# Side-chain swaps in a minibinder against a DUF86 protein

The target was a DUF86 domain-containing protein from Clostridiaceae.

Target sequence: MMNKERLFEIINNLKETLSLLDKALEKLEIVEDEDIKELIKSSVKQSFLEYFILVESFTSLCLKELKLYKISDDMNKSLNKLYESKILTEDLYLFLNQYRRYRNRIAHVYKQPSIEEIIEFVKQNRNNINEVLNIMINMYKG

Starting binder sequence: MSDSDDEEDDEDRRQRRLARILIKALLAFIDGTISPEELRDILEKFAKFGPGDLFQKFMKYLKKV

Here is the predicted structure of the unmutated complex.
């Protein structure tokens, strides 16, 4: 009961986050006002970060269900547990670790990726981004 | 013990929800679906919740208009 409700909330927030990311990327290509462009770029970065926060929430939910959750584990260890449990394929595990490294760079003011790097990463990994959502949806359906 | 297991971070979730509302408002404004006054009204409604970087950038833009 509670786990299904939490998973449903994560899925809906992720769907909304991806919709906002897609719309922001579309608007960035057509808007000419430089001040508006900067607001759109900030919105892309916000949505990019939100995606991984929702992945962290999903990871914690899964590990608690599997009785593998440890509060002391960092995210790299937690993602590896999802891979060892066959919730993630190797490709998705590697992808999410790459995403984690981008998230870490953004959190440290020094060495932040450019908005162009973030957009390129999202475009090149669109299938992986969507597949993570599909995993969550399929788990909800049972 | 309380229901603390769930949401010591209710504030964090609220701030992330606010960010999504602000992004939706920006996109609607770009599409012409809401006016600059409507955008300002949305921002003023949420001003007391501790503005993040995105909110501050919106307010700078509206001051130019």
């Amino acid at each position: 009961m509670m786990n299904k409700e939490r998973l449903f909330e994560i899925i809906n927030n992720l769907k909304e986050t991806l919709s906002l990311l897609d719309k922001a990327l579309e608007k960035l290509e057509i808007v000419e006002d430089e001040d508006i462009k900067e607001l759109i770029k900030s919105s892309v970065k916000q949505s990019f970060l939100e995606y991984f926060i929702l992945v962290e929430s999903f990871t914690s939910l899964c590990l608690k269900e599997l009785k593998l959750y440890k509060i002391s584990d960092d995210m790299n260890k937690s993602l590896n547990k999802l891979y060892e449990s066959k919730i993630l394929t190797e490709d998705l595990y590697l992808f999410l670790n790459q995403y984690r490294r981008y998230r870490n760079r953004i959190a440290h003011v020094y060495k932040q990726p450019s908005i162009e790097e973030i957009i390129e990463f999202v475009k090149q990994n669109r299938n992986n981004i969507n597949e993570v959502l599909n995993i969550m949806i399929n788990m909800y359906k049972g | 013990m309380s229901d603390s297991d769930d949401e010591e971070d209710d504030e964090d979730r609220r701030q992330r929800r606010l960010a999504r509302i602000l992004i939706k408002a920006l996109l609607a404004f770009i599409d012409g679906t809401i006016s600059p006054e409507e955008l300002r009204d949305i921002l003023e409604k949420f001003a007391k919740f501790g503005p993040g970087d995105l909110f501050q950038k919106f307010m700078k833009y509206l001051k130019k208009v």

Binding was never measured; every structure and effect described here came from computational prediction.

## The N-terminal loop and the polar contacts

Trial 1 combined Asp5Pro and Lys57Gln in the binder, with no expected effect on affinity relative to the parent sequence, the best design so far. Asp5, in the N-terminal loop, had no stable partner, while proline lay against target Met75 and made a backbone hydrogen bond to target Ser60. On helix 3, Gln57 kept the lysine's hydrogen bond to target Ser42. The added loop contacts brought no evident gain, and the parent sequence stayed.

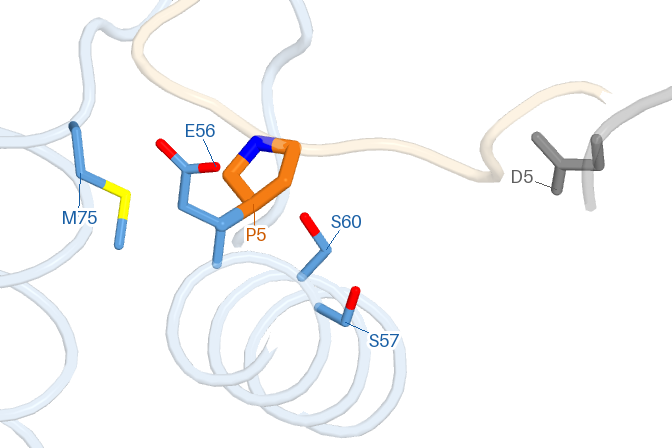
Asp5Pro near target Glu56, Ser57, Ser60 and Met75, with the old binder laid onto the new pose, the old side chain gray, the new one orange and target residues blue. In every panel, a dashed line is a polar contact in that particular model; a bond that most other predictions lack is treated as absent in the text.

In trial 2, the variant with Asp5Pro and Ala47Gln was predicted to bind as strongly as the parent sequence. Neither the loop position nor position 47 on helix 2 touched the target consistently, before or after. The proline's contacts from trial 1 did not recur, which suggested that they were not a dependable feature.

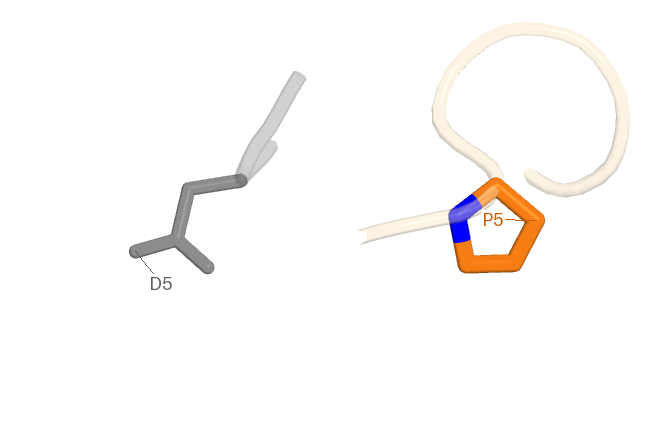
Asp5Pro with the old binder laid onto the new pose and no target residue near enough to draw.

Trial 3 paired Arg20Gln with Lys57Arg, and computed affinity was similar to that of the parent sequence. Binder Arg20, on helix 1, had formed salt bridges with target Glu16 and Glu50 and a hydrogen bond to target Asn13. The neutral glutamine lost these, stayed against target Leu20 and hydrogen-bonded to target Thr17. Binder Arg57 still bonded to target Ser42. The charge at position 20 therefore looked dispensable, although compensation between the swaps could not be excluded.

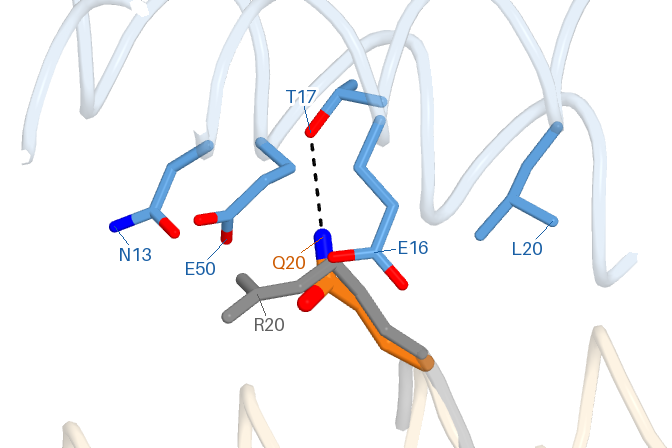
Arg20Gln with target Asn13, Glu16, Thr17, Leu20 and Glu50.

With Ser4Asp in trial 4, predicted affinity stayed where it was. The loop serine had no lasting contact, and the aspartate formed a salt bridge with target Lys64. An exposed charge pair on a flexible loop may barely repay the cost of shedding water and holding the loop still.

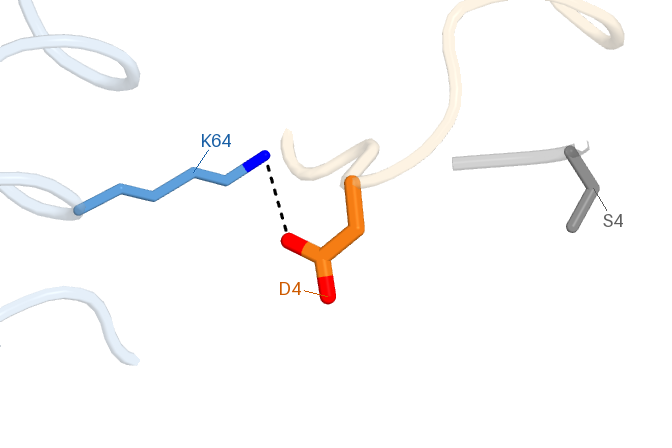
Ser4Asp with target Lys64, the old binder laid onto the new pose.

Trial 5 tested Lys57Gln alone, and no effect on affinity was expected. Glutamine again took over the hydrogen bond to target Ser42. Lysine, arginine and glutamine had now all made this bond, so binder position 57 appeared to be served by a long hydrogen-bond donor, charged or not. The starting binder remained the parent sequence.

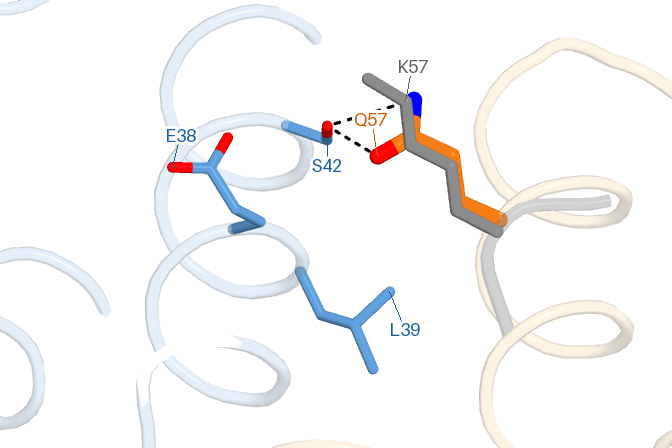
Lys57Gln with target Glu38, Leu39 and Ser42.

## Around target Ile36 and Leu39, and back to the loop

In trial 6, the variant carrying Ala19Asn and Tyr61Trp kept the modelled binding strength of the parent sequence. On helix 1, Asn19 rested against target Gln46 as the alanine had. On helix 3, Trp61 covered the same target residues as the tyrosine: Asp35, Ile36 and Leu39. Both side chains grew without finding new partners.

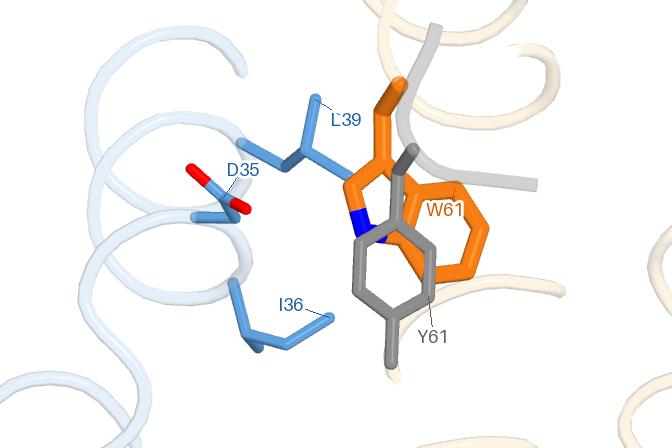
Tyr61Trp with target Asp35, Ile36 and Leu39.

Trial 7 took Tyr61Trp by itself, and predicted affinity was similar to that of the parent sequence. The larger ring again lay over target Asp35, Ile36 and Leu39 with no apparent benefit. Set beside trial 6, this implied that Ala19Asn had also made little difference there. Neither swap was kept.

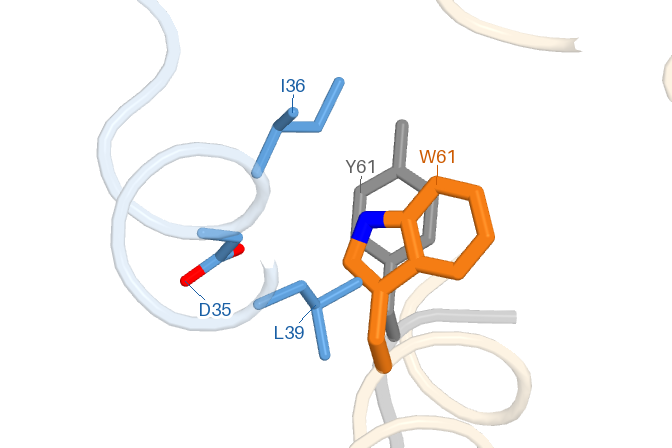
Tyr61Trp as a single swap, with target Asp35, Ile36 and Leu39.

With Leu26Ala and Phe58Tyr in trial 8, the binder's computed affinity fell sharply. Leu26 on helix 1 had nestled against target Leu39 and Ile40, and Phe58 on helix 3 had met the same Leu39. The variant could not be placed reliably on the target, so its contacts were unknown. Alanine might have left a cavity in this hydrophobic patch, or the tyrosine hydroxyl might have been buried without a partner. The two effects could not be separated, and the pair was dropped.

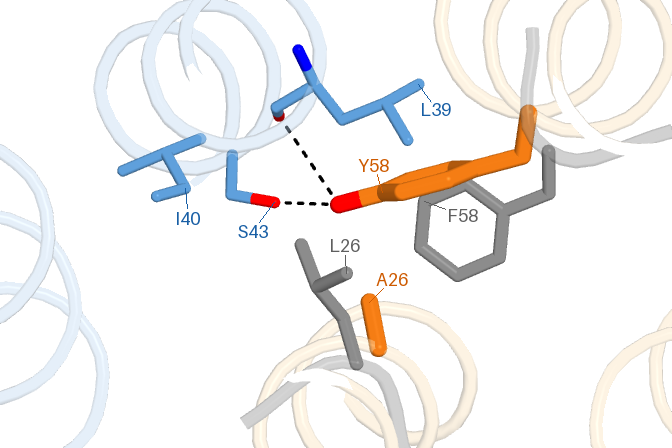
Phe58Tyr and Leu26Ala with target Leu39, Ile40 and Ser43.

Trial 9 introduced Glu8Val, with no expected effect on affinity. Neither residue at this binder loop position engaged the target steadily, so trading an acid for a small hydrophobic side chain probably mattered little to the interface.

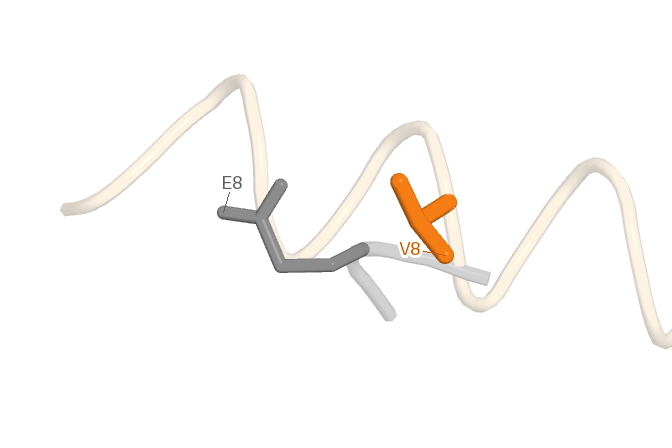
Glu8Val, with no target residue close enough to draw.

In trial 10, the Phe29Leu variant was predicted to bind more strongly than the parent sequence. Position 29 on helix 1 only grazed target Ile36, whether as phenylalanine or as leucine. Its binder neighbour Ile30, however, gained a contact with target Val31. The smaller side chain may have let this end of the helix settle more closely against the target, an indirect benefit. Phe29Leu was carried forward in the new parent sequence.

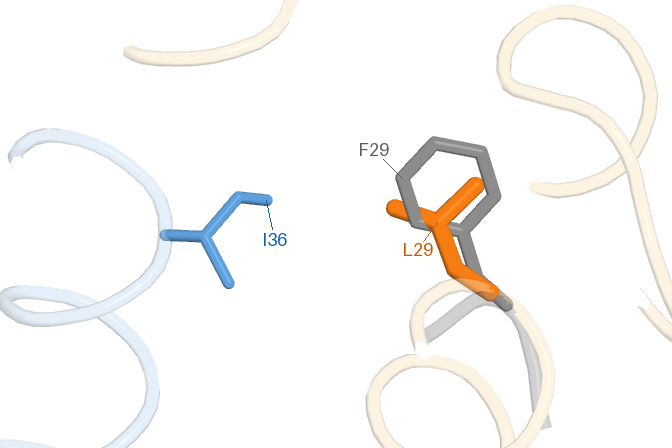
Phe29Leu with target Ile36.

## Along helix 1, with returns to helix 3 and the loop

Trial 11 combined Arg16Leu and Ile23Met, both on helix 1, and modelled affinity was lower than that of the parent sequence. Binder Arg16 had lain against target Glu50 and Ile53 and formed a salt bridge with that glutamate. Leucine kept only the packing against target Glu50. Binder Met23 still touched target Leu20 and Ser43 but lost the isoleucine's contact with Gln46.

Binder Arg20 also shifted, giving up its salt bridge with target Glu16 and hydrogen-bonding to target Thr17 and the backbone of Asn13. Placing a nonpolar residue beside an acid was a plausible cause of the decline, but either swap could have contributed. Both were discarded.

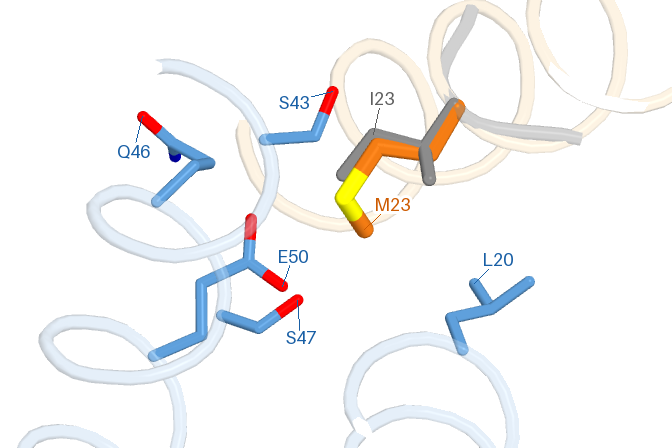
Ile23Met with target Leu20, Ser43, Gln46, Ser47 and Glu50.

With Lys24Asn and Ile30Leu in trial 12, predicted affinity dropped far below that of the parent sequence. On helix 1, Lys24 had stretched along target Leu20 and Glu16 and paired with the glutamate's charge. The short, neutral asparagine offered only a hydrogen bond to that glutamate. Binder Leu30 kept the isoleucine's target partners, Lys27, Val31, Ile36 and Ile40. The visible losses were thus at position 24, though leucine's different branching might also have fitted poorly. Neither swap was retained.

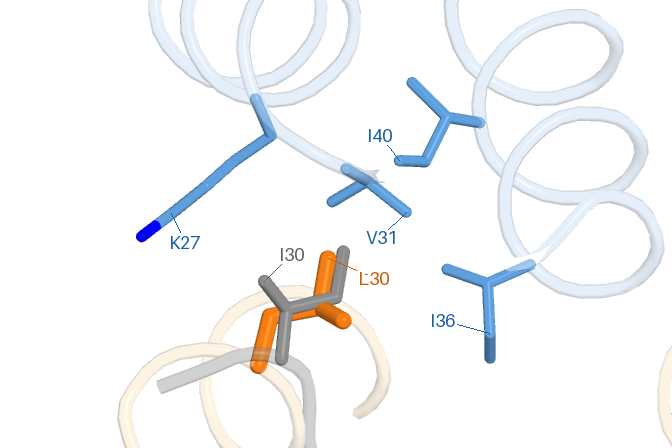
Ile30Leu with target Lys27, Val31, Ile36 and Ile40.

Trial 13 repeated Tyr61Trp, now on the parent sequence containing Leu29, and the expected effect on affinity was detrimental. Tryptophan touched target Asp35, Ile36 and Leu39 just as tyrosine did, so the contacts did not explain the loss. Binder positions 29 and 61 both bordered target Ile36, and Phe29Leu may have changed how well a bulkier ring fitted there. Tyr61 stayed.

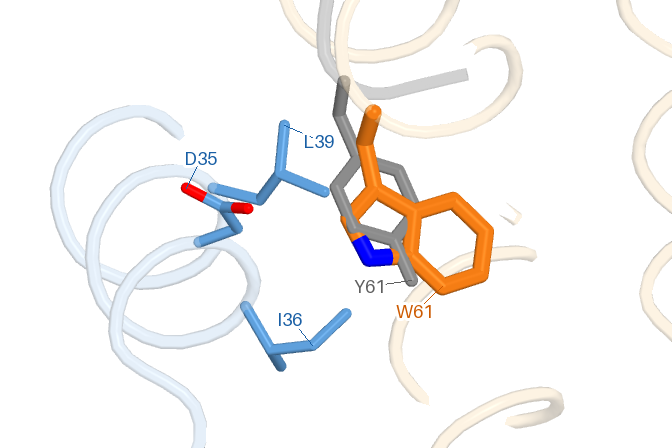
Tyr61Trp in the Leu29 binder, with target Asp35, Ile36 and Leu39.

In trial 14, the Arg16Phe variant lost predicted binding strength against the parent sequence. The ring packed against target Glu50 and Ile53 and also reached target Leu54, but it could not form the salt bridge. Binder Arg20 picked up the same hydrogen bonds as in trial 11, and binder Lys24 no longer packed against target Glu16.

Both nonpolar replacements at position 16 had now accompanied a decline, and this one did so alone, despite broader packing. The likely inference was that this spot favored a positive charge facing target Glu50. Arg16 was kept.

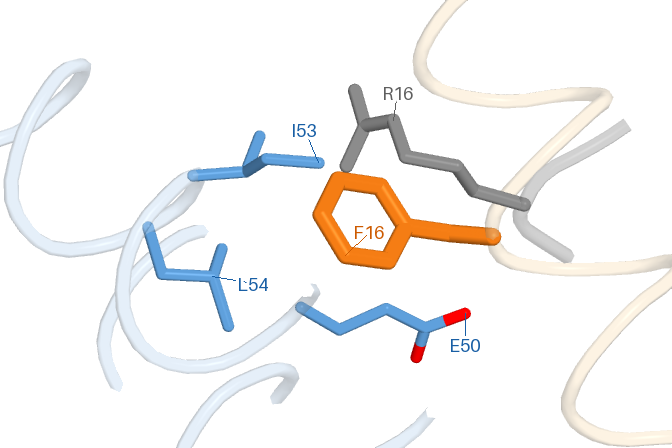
Arg16Phe with target Glu50, Ile53 and Leu54.

Trial 15 returned to Glu8Val, and computed affinity was similar to that of the parent sequence. As before, this loop position found no regular partner on the target with either side chain, and the swap was not adopted.

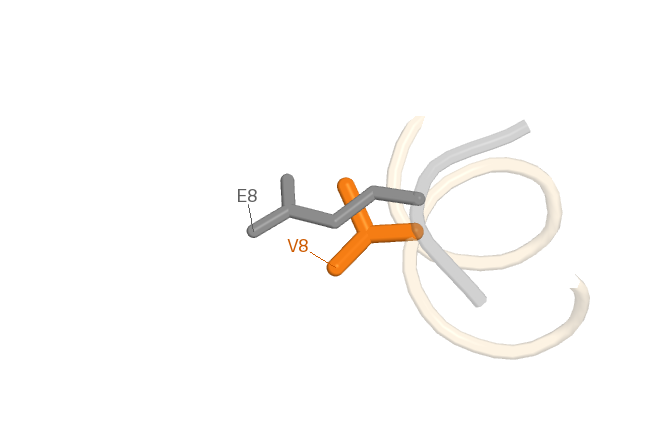
Glu8Val in the Leu29 binder, with no target residue within drawing range.

## The surfaces around target Ser43 and Asp35

With Ile23Thr and Lys64Tyr in trial 16, the binder's predicted affinity fell steeply. On helix 1, Thr23 stayed against target Leu20 and Ser43 and added a hydrogen bond to the serine, but lost target Gln46. On helix 3, Tyr64 gave up the lysine's salt bridge with target Asp35 and found no stable contact in exchange. The new hydrogen bond apparently could not offset less hydrophobic bulk at one site and a missing charge at the other. The share due to each swap was unknown, and both were rejected.

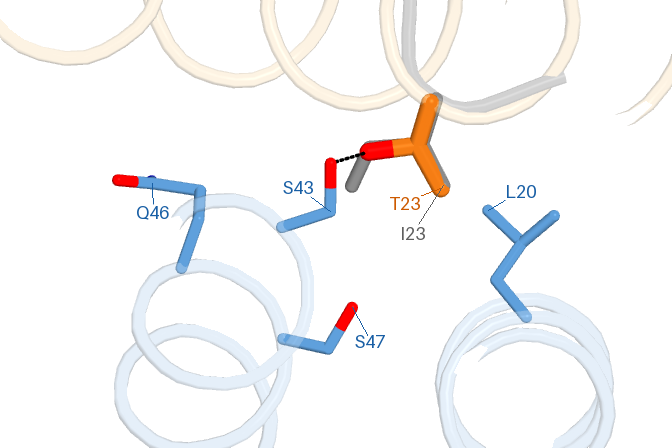
Ile23Thr with target Leu20, Ser43, Gln46 and Ser47.

Trial 17 paired Ala19Asn with Lys64Arg, and the expected effect on affinity was beneficial. Binder Asn19 lay against target Gln46 like the alanine, and binder Arg64 preserved the salt bridge with target Asp35. The unchanged partners did not account for the gain. Arginine can engage a carboxylate with a pair of hydrogen bonds, and asparagine might suit a polar neighbour, but neither swap was tested alone. Both joined Phe29Leu in the parent sequence.

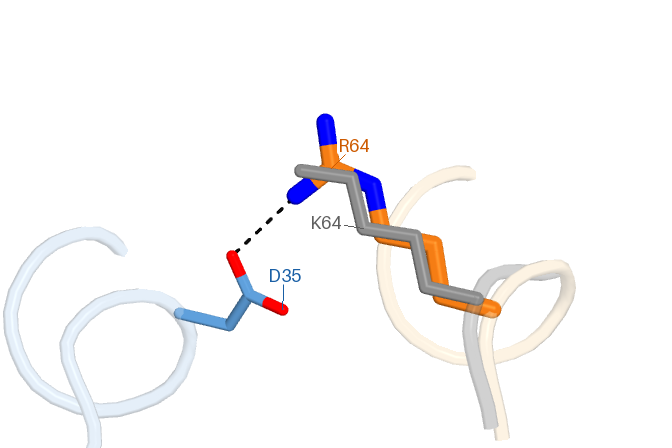
Lys64Arg with target Asp35.

In trial 18, the Tyr61Trp variant was modelled as binding more weakly than this updated parent sequence. The ring's target partners were once more Asp35, Ile36 and Leu39, leaving the loss unexplained by contacts. Tryptophan had been neutral in binders with Phe29 and unfavorable in those with Leu29, which suggested that its effect depended on the surrounding sequence. Tyr61 was retained.

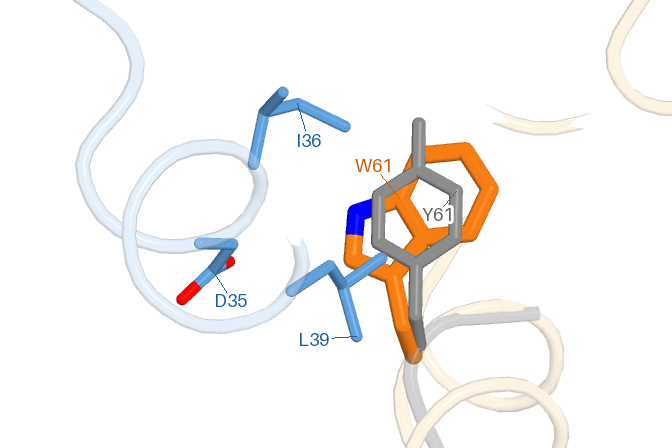
Tyr61Trp in the binder carrying Asn19, Leu29 and Arg64, with target Asp35, Ile36 and Leu39.

## The whole interface

The best design overall came from trial 17 and carried Ala19Asn, Phe29Leu and Lys64Arg. It was predicted to bind far better than the starting binder, with a confidently modelled interface.

Final binder sequence: MSDSDDEEDDEDRRQRRLNRILIKALLALIDGTISPEELRDILEKFAKFGPGDLFQKFMKYLKRV

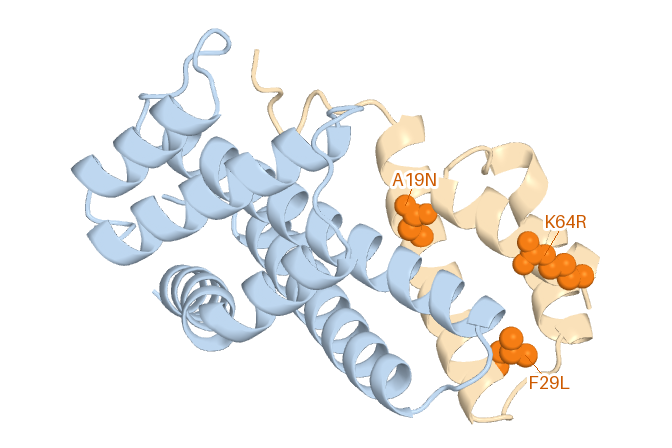
The whole final complex, with the target pale blue, the binder pale orange and the side chains that differ from the start as orange spheres.

The predictions favored a binder whose helices 1 and 3 covered the hydrophobic patch of target Ile36, Leu39 and Ile40. Binder Leu26, Ile30, Phe58 and Tyr61 did this, with leucine preferred over phenylalanine at neighbouring position 29. Further along, binder Ile23 supplied hydrophobic bulk against target Leu20 and Ser43.

Around this packing, the predictions favored long, positive side chains facing the target's acids: binder Arg16 at target Glu50, binder Lys24 at target Glu16 and binder Arg64 at target Asp35. The evidence was clearest at position 16, since positions 24 and 64 were only changed alongside other swaps. Binder position 57 accepted each long donor offered to target Ser42, position 20 tolerated glutamine in a paired swap, and Asn19 was compatible with target Gln46. Changes in the N-terminal loop brought no predicted gain, even when they added contacts.

The swaps to avoid, by these predictions, were nonpolar residues at binder position 16 and tryptophan at position 61 once Leu29 was present. The largest predicted losses came from pairs that shrank and altered residues over the hydrophobic patch, or that removed a positive charge while also changing an isoleucine on helix 1.